# Improving a minibinder against an RsbRD N-terminal domain, round by round

The target is the RsbT co-antagonist protein RsbRD N-terminal domain-containing protein, a bacterial protein; the sequence used here may be one domain of it. Proteins of the related RsbR family help control the bacterial general stress response.

Target sequence: MSLTQSLAAKKQEILKSWFQTTVDSYPADTARFLKGQKDPFANPVGKATYQSLDALLDALATGAGRDAMASALDPILRIRAVQTFTPSMATSFVFSLKQIIRKHLPGRGSDADLDMGGLDRQIDEMAMAAFDIYVACREKIYELKATESRNQFFGSLKRAGLIVEAEADGPGF

The site combines greasy and charged surface. Helices supply target residues Phe33, Pro44, Val45, Ile79, Val82, Ile141 and Leu144, with the charged Asp29, Arg78, Lys140, Lys145 and Glu148 among them. Loops add Tyr26, Asp39, Phe41, Ala42, Gln83 and Thr84.

The binder is a 66-residue minibinder with three helices.

Starting binder sequence: MSEELREKVREIGEKIYKKYKKKYKKAVFPFDNELDFVRYLILQAGESDDPEEAYEELEEIYKRLD

This is the structural model for those sequences.
Amino acid sequence: MSLTQSLAAKKQEILKSWFQTTVDSYPADTARFLKGQKDPFANPVGKATYQSLDALLDALATGAGRDAMASALDPILRIRAVQTFTPSMATSFVFSLKQIIRKHLPGRGSDADLDMGGLDRQIDEMAMAAFDIYVACREKIYELKATESRNQFFGSLKRAGLIVEAEADGPGF
Amino acid sequence: MSEELREKVREIGEKIYKKYKKKYKKAVFPFDNELDFVRYLILQAGESDDPEEAYEELEEIYKRLD
């Protein structure tokens, strides 16, 4: 049985473990809610996280390329980019997959029959994609924050009478 | 996504946040504040294939949260 066939056979066990590990990166009360609330309308973060991990495992099992991995990563990383994670904590769930897969793969006693180097390379590619997606999401959030701050600042100056109706020049930016 | 649609997403997102906090007051909501949640919804809608449909889905969520 190939490594990809073994991953497909164990997908649901791996997915369950990966989801639990991933949501355990949140504070304990939040992690309990994400694991326990089954209504997707009440728990959109748990739903989006589960769907991303499910799609990532499919991409890994079928040998899908970087574009499929990036599409699968985008929902979970969009969430984490607005949350208070450090960049390393936002993306660390990808690296936990290496240990989770080793825990669930059959035939642990014959390393010669498993292409763990190829699997590690695919997970490393997933991690690099995760960095790219995370940074892209953070850049969009910084653009939103900058616009909000600019609008708030100019609104405050105008209410305080510090900016008058300028000619066509405006603030000059 | 148009500025008008972005403003509609912001407005419905604020309403949804308040309903979530009221309905699930014992649950730990994974967004620290209303503004982070609204930013998430704006990003979500902007990356959607159909941002107007994404907005309409938020209206349905709001109606269901009660």
């Amino acid at each position: 049985m190939s490594l990809t066939q073994s991953l497909a056979a164990k997908k649901q066990e791996i997915l369950k473990s990966w989801f639990q590990t991933t949501v355990d990166s949140y504070p304990a009360d939040t992690a309990r809610f994400l694991k326990g609330q089954k209504d997707p309308f009440a728990n959109p973060v748990g739903k989006a996280t589960y769907q991303s991990l499910d799609a990532l495992l499919d991409a890994l099992a079928t040998g899908a390329g970087r574009d499929a991995m990036a599409s699968a990563l985008d929902p979970i990383l969009r969430i984490r980019a607005v949350q208070t994670f450090t960049p390393s904590m936002a993306t660390s769930f990808v690296f936990s997959l290496k240990q989770i897969i080793r825990k669930h793969l059959p035939g642990r006693g014959s390393d010669a029959d498993l292409d763990m180097g190829g699997l590690d390379r695919q997970i490393d590619e997933m991690a690099m994609a995760a960095f790219d997606i995370y940074v892209a999401c953070r850049e969009k959030i910084y653009e939103l924050k900058a616009t909000e701050s600019r609008n708030q600042f100019f609104g405050s100056l105008k209410r305080a009478g510090l900016i008058v109706e300028a000619e066509a020049d405006g603030p000059g930016f | 996504m148009s500025e008008e649609l972005r403003e509609k997403v912001r407005e419905i997102g604020e309403k949804i946040y308040k309903k979530y906090k009221k309905k699930y007051k014992k649950a730990v909501f994974p967004f620290d504040n209303e503004l982070d949640f609204v930013r998430y919804l704006i990003l979500q809608a902007g990356e959607s294939d159909d941002p107007e449909e994404a907005y309409e889905e938020l209206e349905e969520i709001y109606k269901r949260l009660d």

In its modelled complex, binder loop residues Val28, Pro30 and Phe31 meet target Asp29, Val45 and Val82. Helix 2 lays Arg39, Tyr40, Leu43 and Glu47 along the target's helices, while Tyr20, Ile61 and Arg64 gather around target Phe41. Every structure and every outcome below comes from a prediction model, not an experiment, and real binding may differ. Each round edits the current lead, and an edit is kept only if the result scores above it.

Round 1. The edit is F31L/L35F, in the loop after helix 1 and in helix 2. Predicted binding is weaker, so the starting design remains the current lead. Phe31 packs against target Val45 and Val82; Leu31 keeps Val82, gains Gln83 and loses Val45. Leu35 only grazes target Glu148, and Phe35 finds no lasting partner. The smaller, non-aromatic Leu31 may fill the greasy patch less well, but the two changes can't be separated here.

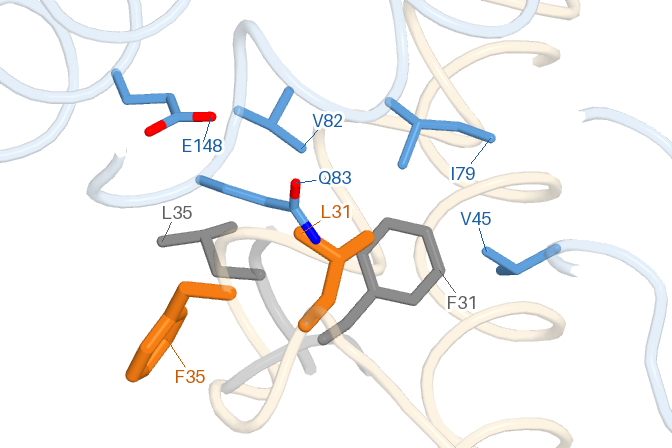
F31L/L35F, with target residues Val45, Ile79, Val82, Gln83 and Glu148; the old side chains are gray, the new ones orange and the target's residues blue. The close-ups each come from a single predicted structure, whose polar contacts are dashed; a bond that most other predictions lack is treated as absent in the text.

Round 2. The edit is V28A, in the same loop. It scores above the current lead and is carried forward. Val28 rests on target Asp29, whereas Ala28 rests on Phe33. Nearby, binder Phe31 picks up Gln83 and Glu47 picks up Lys140, though Leu43 gives up Ile141. One plausible reason is a better match of polarity: a greasy side chain leaves a charged partner for an aromatic one.

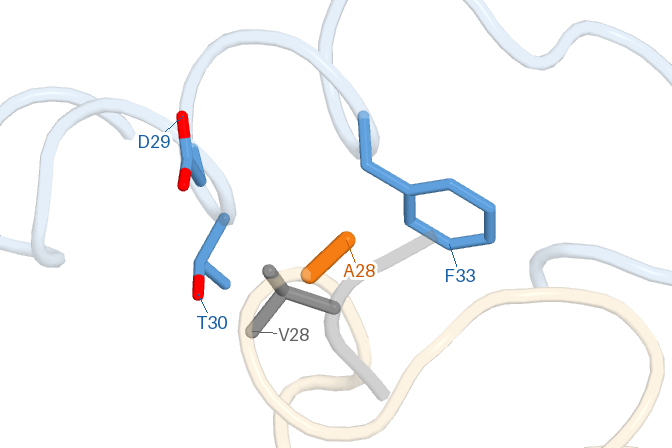
V28A, with target residues Asp29, Thr30 and Phe33.

Round 3. The edit is A28I, at the position just changed. Predicted binding is weaker, and Ala28 stays. Ile28 still packs against target Phe33, and binder Pro30 and Leu43 even gain Tyr26 and Ile141. What disappears is polar: the hydrogen bond from Ala27's backbone to Thr30, and the one between Asp32 and Thr84. The bulkier side chain may disturb its neighbors in the loop.

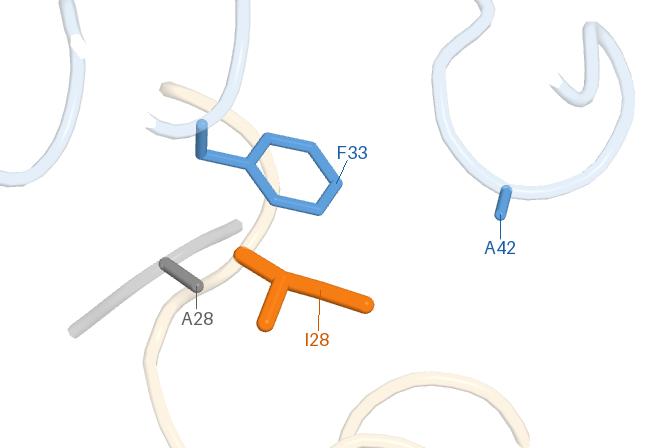
A28I, the old binder laid onto the new pose, with target residues Phe33 and Ala42.

Round 4. The edit is P30Y, two residues further along the loop. The result scores below the current lead, which keeps Pro30. Pro30 packs against target Leu34 and Val45, and its backbone hydrogen-bonds to Gln83. Tyr30 preserves all of that and adds Tyr26, Thr30 and Phe33. The contacts therefore don't explain the loss; they show only that a larger contact surface need not bring stronger predicted binding.

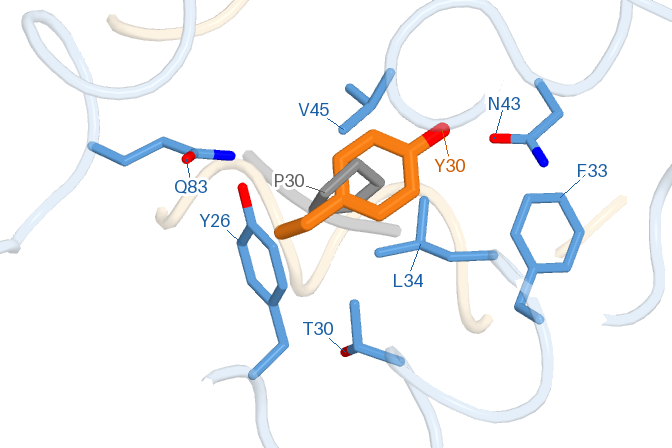
P30Y, with target residues Tyr26, Thr30, Phe33, Leu34, Asn43, Val45 and Gln83.

Round 5. The edit is R39K, in helix 2. Predicted binding is far weaker, and Arg39 is retained. Arg39 forms a salt bridge with target Glu148 and packs against Lys145, despite the like charge there. Lys39 is left with only the unfavorable closeness to Lys145. Both side chains are positive, so charge alone seems insufficient; arginine's larger, flatter charged group may be what lets it serve both neighbors.

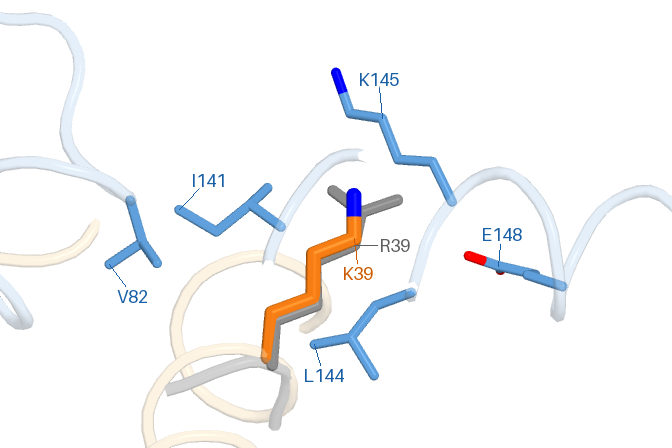
R39K, with target residues Val82, Ile141, Leu144, Lys145 and Glu148.

Round 6. The edit is Y20R/Y40M, pairing a change in helix 1 with one in helix 2. Predicted binding is far stronger, and both changes join the current lead. Arg20 keeps the side-chain hydrogen bond to the backbone of target Phe41 but packs against Pro44 instead of Ala42. Met40 holds the same three partners as Tyr40: Arg78, Ile79 and Val82. In the loop, Ala27 gains Asp29, Pro30 gains Thr30 and Phe31 gains Ile79, while Tyr24 loses Phe33, Asp32 loses Thr84 and, in helix 2, Leu43 loses Arg78. Methionine's flexible, greasy chain plausibly suits Ile79 and Val82, but this round cannot divide the credit.

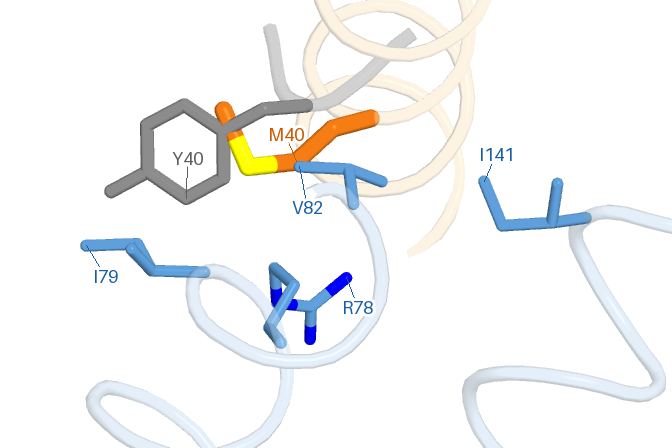
The Y40M part of Y20R/Y40M, with target residues Arg78, Ile79, Val82 and Ile141.

Round 7. The edit is P30N/L43D, in the loop and helix 2. It scores far below the current lead, which is unchanged. Pro30 touches target Thr30 and Val45 and hydrogen-bonds through its backbone to Gln83; Leu43 packs against Lys140, Ile141 and Leu144. The model places the variant too uncertainly to compare new contacts. Putting a charged aspartate where leucine meets greasy residues is a likely problem, though the asparagine may share the blame.

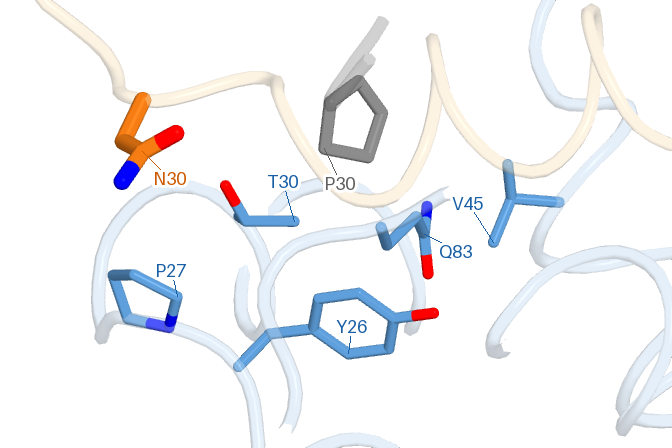
The P30N part of P30N/L43D, the variant laid onto the earlier design's pose, with target residues Tyr26, Pro27, Thr30, Val45 and Gln83.

Round 8. The edit is R64F, in helix 3. Predicted binding is far weaker, so Arg64 stays. Arg64 and Phe64 both pack against target Phe41, and the only recorded loss is distant, where binder Arg39 lets go of Ile141. Two aromatic rings might look like a natural pair, yet that contact does not rescue the design, and the contacts don't account for so large a drop.

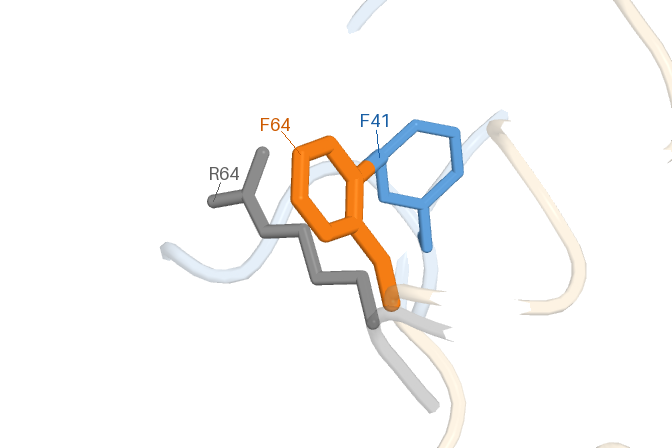
R64F, the old binder laid onto the new pose, with target residue Phe41.

Round 9. The edit is F31Y, which adds one hydroxyl group to the loop's phenylalanine. The variant scores below the current lead, and Phe31 remains. Phe31 packs against target Val45, Ile79, Val82 and Gln83; Tyr31 has only faint contact with the last two. A new salt bridge between binder Asp36 and Arg138 does not make up for this, and Glu47 loses Lys140. The added polar group probably sits poorly among greasy neighbors.

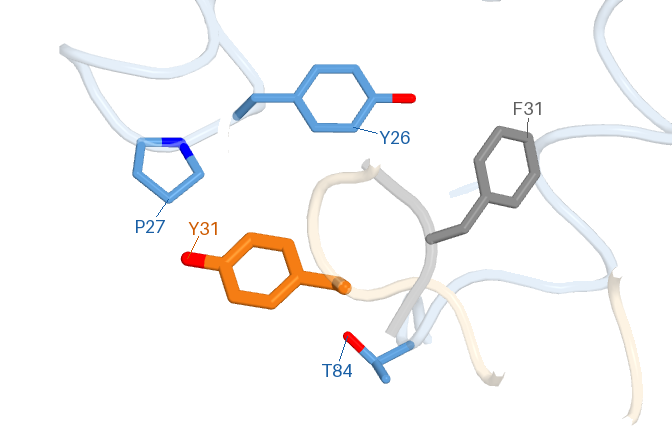
F31Y, the old binder laid onto the new pose, with target residues Tyr26, Pro27 and Thr84.

Round 10. The edit is R10A, in helix 1. Predicted binding is essentially level with the current lead, so the edit is not adopted. Arg10 forms a salt bridge with target Glu148, and Ala10 reaches nothing steadily. Losing a charge pair at so little cost suggests that this one matters little, perhaps because binder Arg39 also pairs with Glu148.

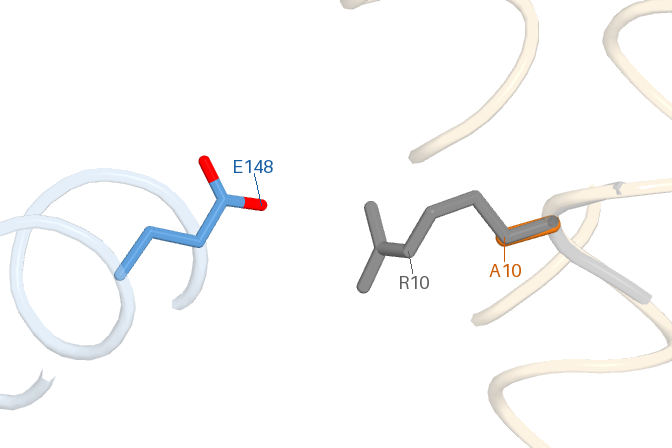
R10A, with target residue Glu148.

Round 11. The edit is D32S, at the end of the loop. It scores far below the current lead, and Asp32 is kept. Asp32 has only a slight touch on target Thr84, while Ser32 hydrogen-bonds to the backbone of Val82 through both its side chain and its own backbone. Binder Arg20 also shifts its hydrogen bond from the backbone of Phe41 to that of Ala42. On contacts alone Ser32 looks richer, so they leave the result unexplained.

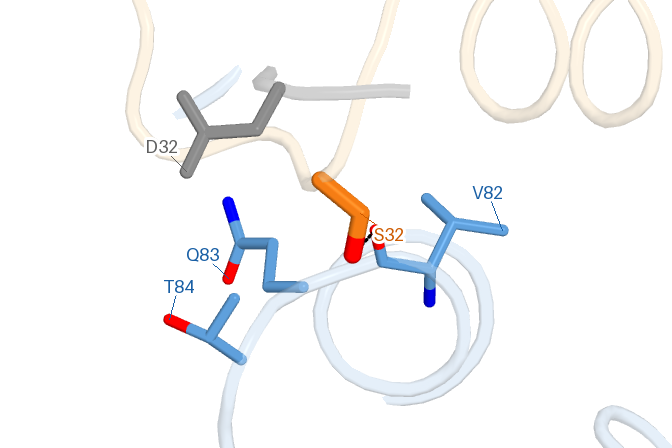
D32S, with target residues Val82, Gln83 and Thr84.

Round 12. The edit is I61E, in helix 3. Predicted binding is stronger, and Glu61 enters the current lead. Ile61 and Glu61 both pack against target Phe41, with no other contact recorded as changing. The contacts thus don't reveal the source of the gain. They do show that a charged side chain can keep this contact with an aromatic residue.

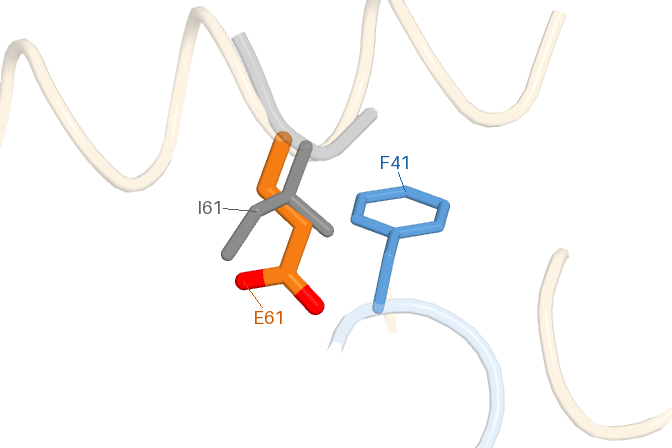
I61E, with target residue Phe41.

Round 13. The edit is F31T/L43I, in the loop and helix 2. Predicted binding is far weaker, and the current lead holds. Phe31 covers target Val45, Ile79, Val82 and Gln83, while Leu43 covers Lys140, Ile141 and Leu144. The variant's placement is too uncertain for its contacts to be read. Threonine is smaller and more polar than phenylalanine, a likely handicap in a greasy patch, but the isoleucine may contribute too.

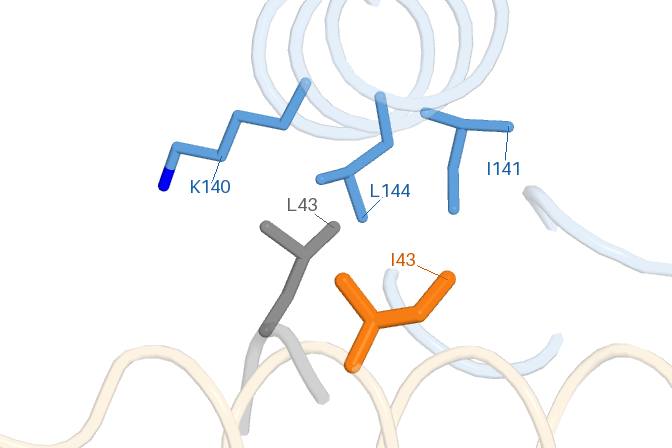
The L43I part of F31T/L43I, the variant laid onto the earlier design's pose, with target residues Lys140, Ile141 and Leu144.

Round 14. The edit is R20Y, which restores the starting residue in helix 1 while Met40 stays in place. The result scores far below the current lead, so Arg20 remains. Tyr20 makes the same hydrogen bond to the backbone of target Phe41 and also packs against Pro44. The contacts don't explain the drop, but the test is informative: with Met40 present, Arg20 itself matters to the prediction.

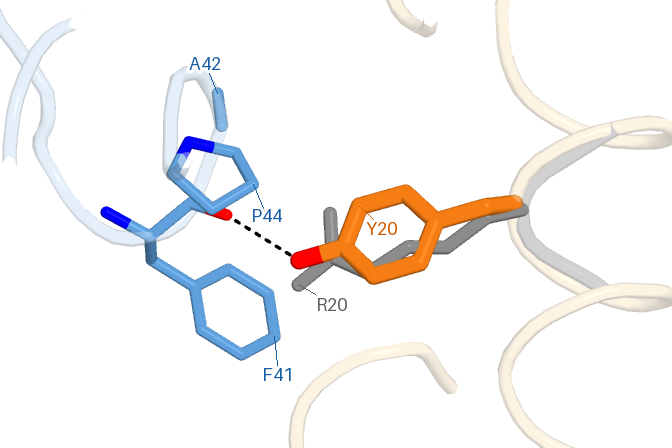
R20Y, with target residues Phe41, Ala42 and Pro44.

Round 15. The edit is F31I, in the loop. Predicted binding is far weaker, and Phe31 stays. Ile31 is greasy too, but it holds only target Val82, losing Val45, Ile79 and Gln83. Ala27's backbone hydrogen bond to Thr30 also goes, while Arg20 gains Pro44. Isoleucine is smaller and lacks the ring, so it probably cannot cover the same patch.

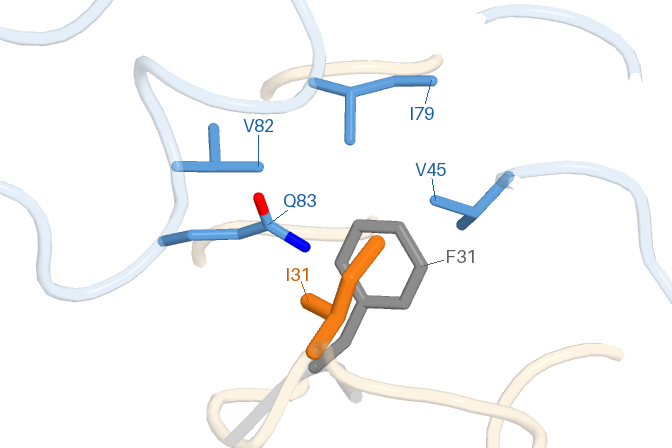
F31I, with target residues Val45, Ile79, Val82 and Gln83.

Round 16. The edit is A28I, tried before on an earlier lead and now beside Arg20, Met40 and Glu61. It scores far below the current lead, which keeps Ala28. Ile28 has only a light touch on target Phe33. Ala27 loses both Asp29 and its backbone hydrogen bond to Thr30, and Arg39 loses Ile141. As before, the bulk seems to cost the neighboring loop its contacts.

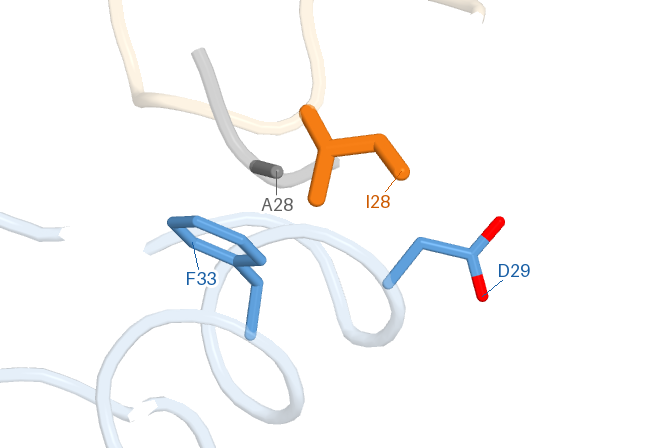
A28I, with target residues Asp29 and Phe33.

Round 17. The edit is A28R, at the same loop position. Predicted binding is about equal to that of the current lead, so Ala28 stays. Arg28 packs against target Phe33, just as Ala28 does, and no other contact is recorded as changing. Size alone therefore cannot be what rules out isoleucine; arginine's long, flexible chain may find room that a branched one does not.

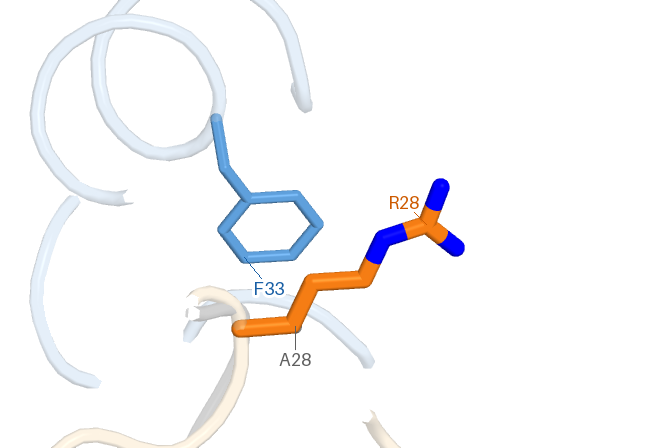
A28R, with target residue Phe33.

Round 18. The edit is A27G/D36N, in the loop and helix 2. Predicted binding is weaker, and neither change is kept. Ala27 packs against target Asp29 and hydrogen-bonds through its backbone to Thr30; Gly27 barely reaches Thr30. Asn36 still packs against Val82 but, being neutral, cannot keep Asp36's salt bridge with Lys145. Either loss could matter, and the pair cannot be split.

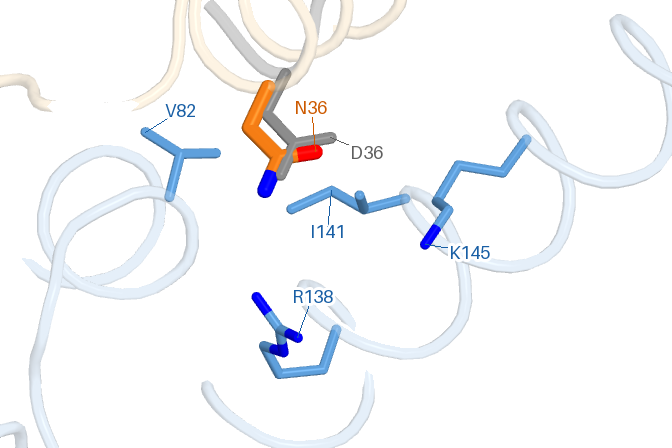
The D36N part of A27G/D36N, with target residues Val82, Arg138, Ile141 and Lys145.

The best design is therefore the lead from round 12, carrying V28A, Y20R, Y40M and I61E. Its predicted binding is far stronger than that of the starting design.

Final binder sequence: MSEELREKVREIGEKIYKKRKKKYKKAAFPFDNELDFVRMLILQAGESDDPEEAYEELEEEYKRLD

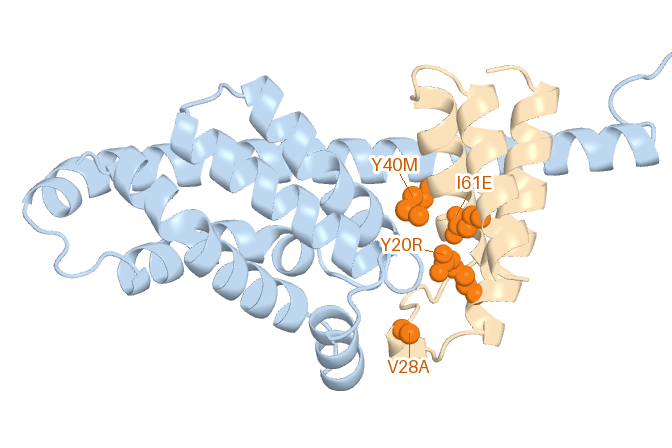
The whole final complex, with the target in pale blue, the binder in pale orange and the side chains that differ from the start as orange spheres.

What does this target want from a binder? The predictions favor a large, purely greasy aromatic at position 31, set against target Val45, Ile79 and Val82. Tyrosine and isoleucine both fall short there, as do leucine and threonine in paired edits. Beside it, position 28 favors a small alanine against Phe33; arginine is tolerated, while valine and isoleucine do worse. Proline at 30 is preferred to tyrosine, and asparagine fails there only alongside a second change.

On helix 2, the predictions favor arginine at 39, which pairs with target Glu148 and packs along Lys145; lysine is a poor substitute. Leucine at 43 suits the greasy stretch of Ile141 and Leu144, although its replacements were only tested in pairs. Methionine at 40 sits well on Ile79 and Val82, but its own share of the gain is unproven. An acidic residue at 36 can answer Lys145, again with support only from a paired edit.

Around target Phe41, the predictions favor charged side chains: arginine at 20, glutamate at 61 and arginine at 64. Aspartate at 32 is also worth keeping, for reasons the contacts don't show. Arginine at 10 appears optional.

The main things to avoid are polar groups or undersized side chains at position 31, branched bulk at 28, and the assumption that more contacts mean stronger binding. Tyr30 and Ser32 both gain contacts, and both score lower.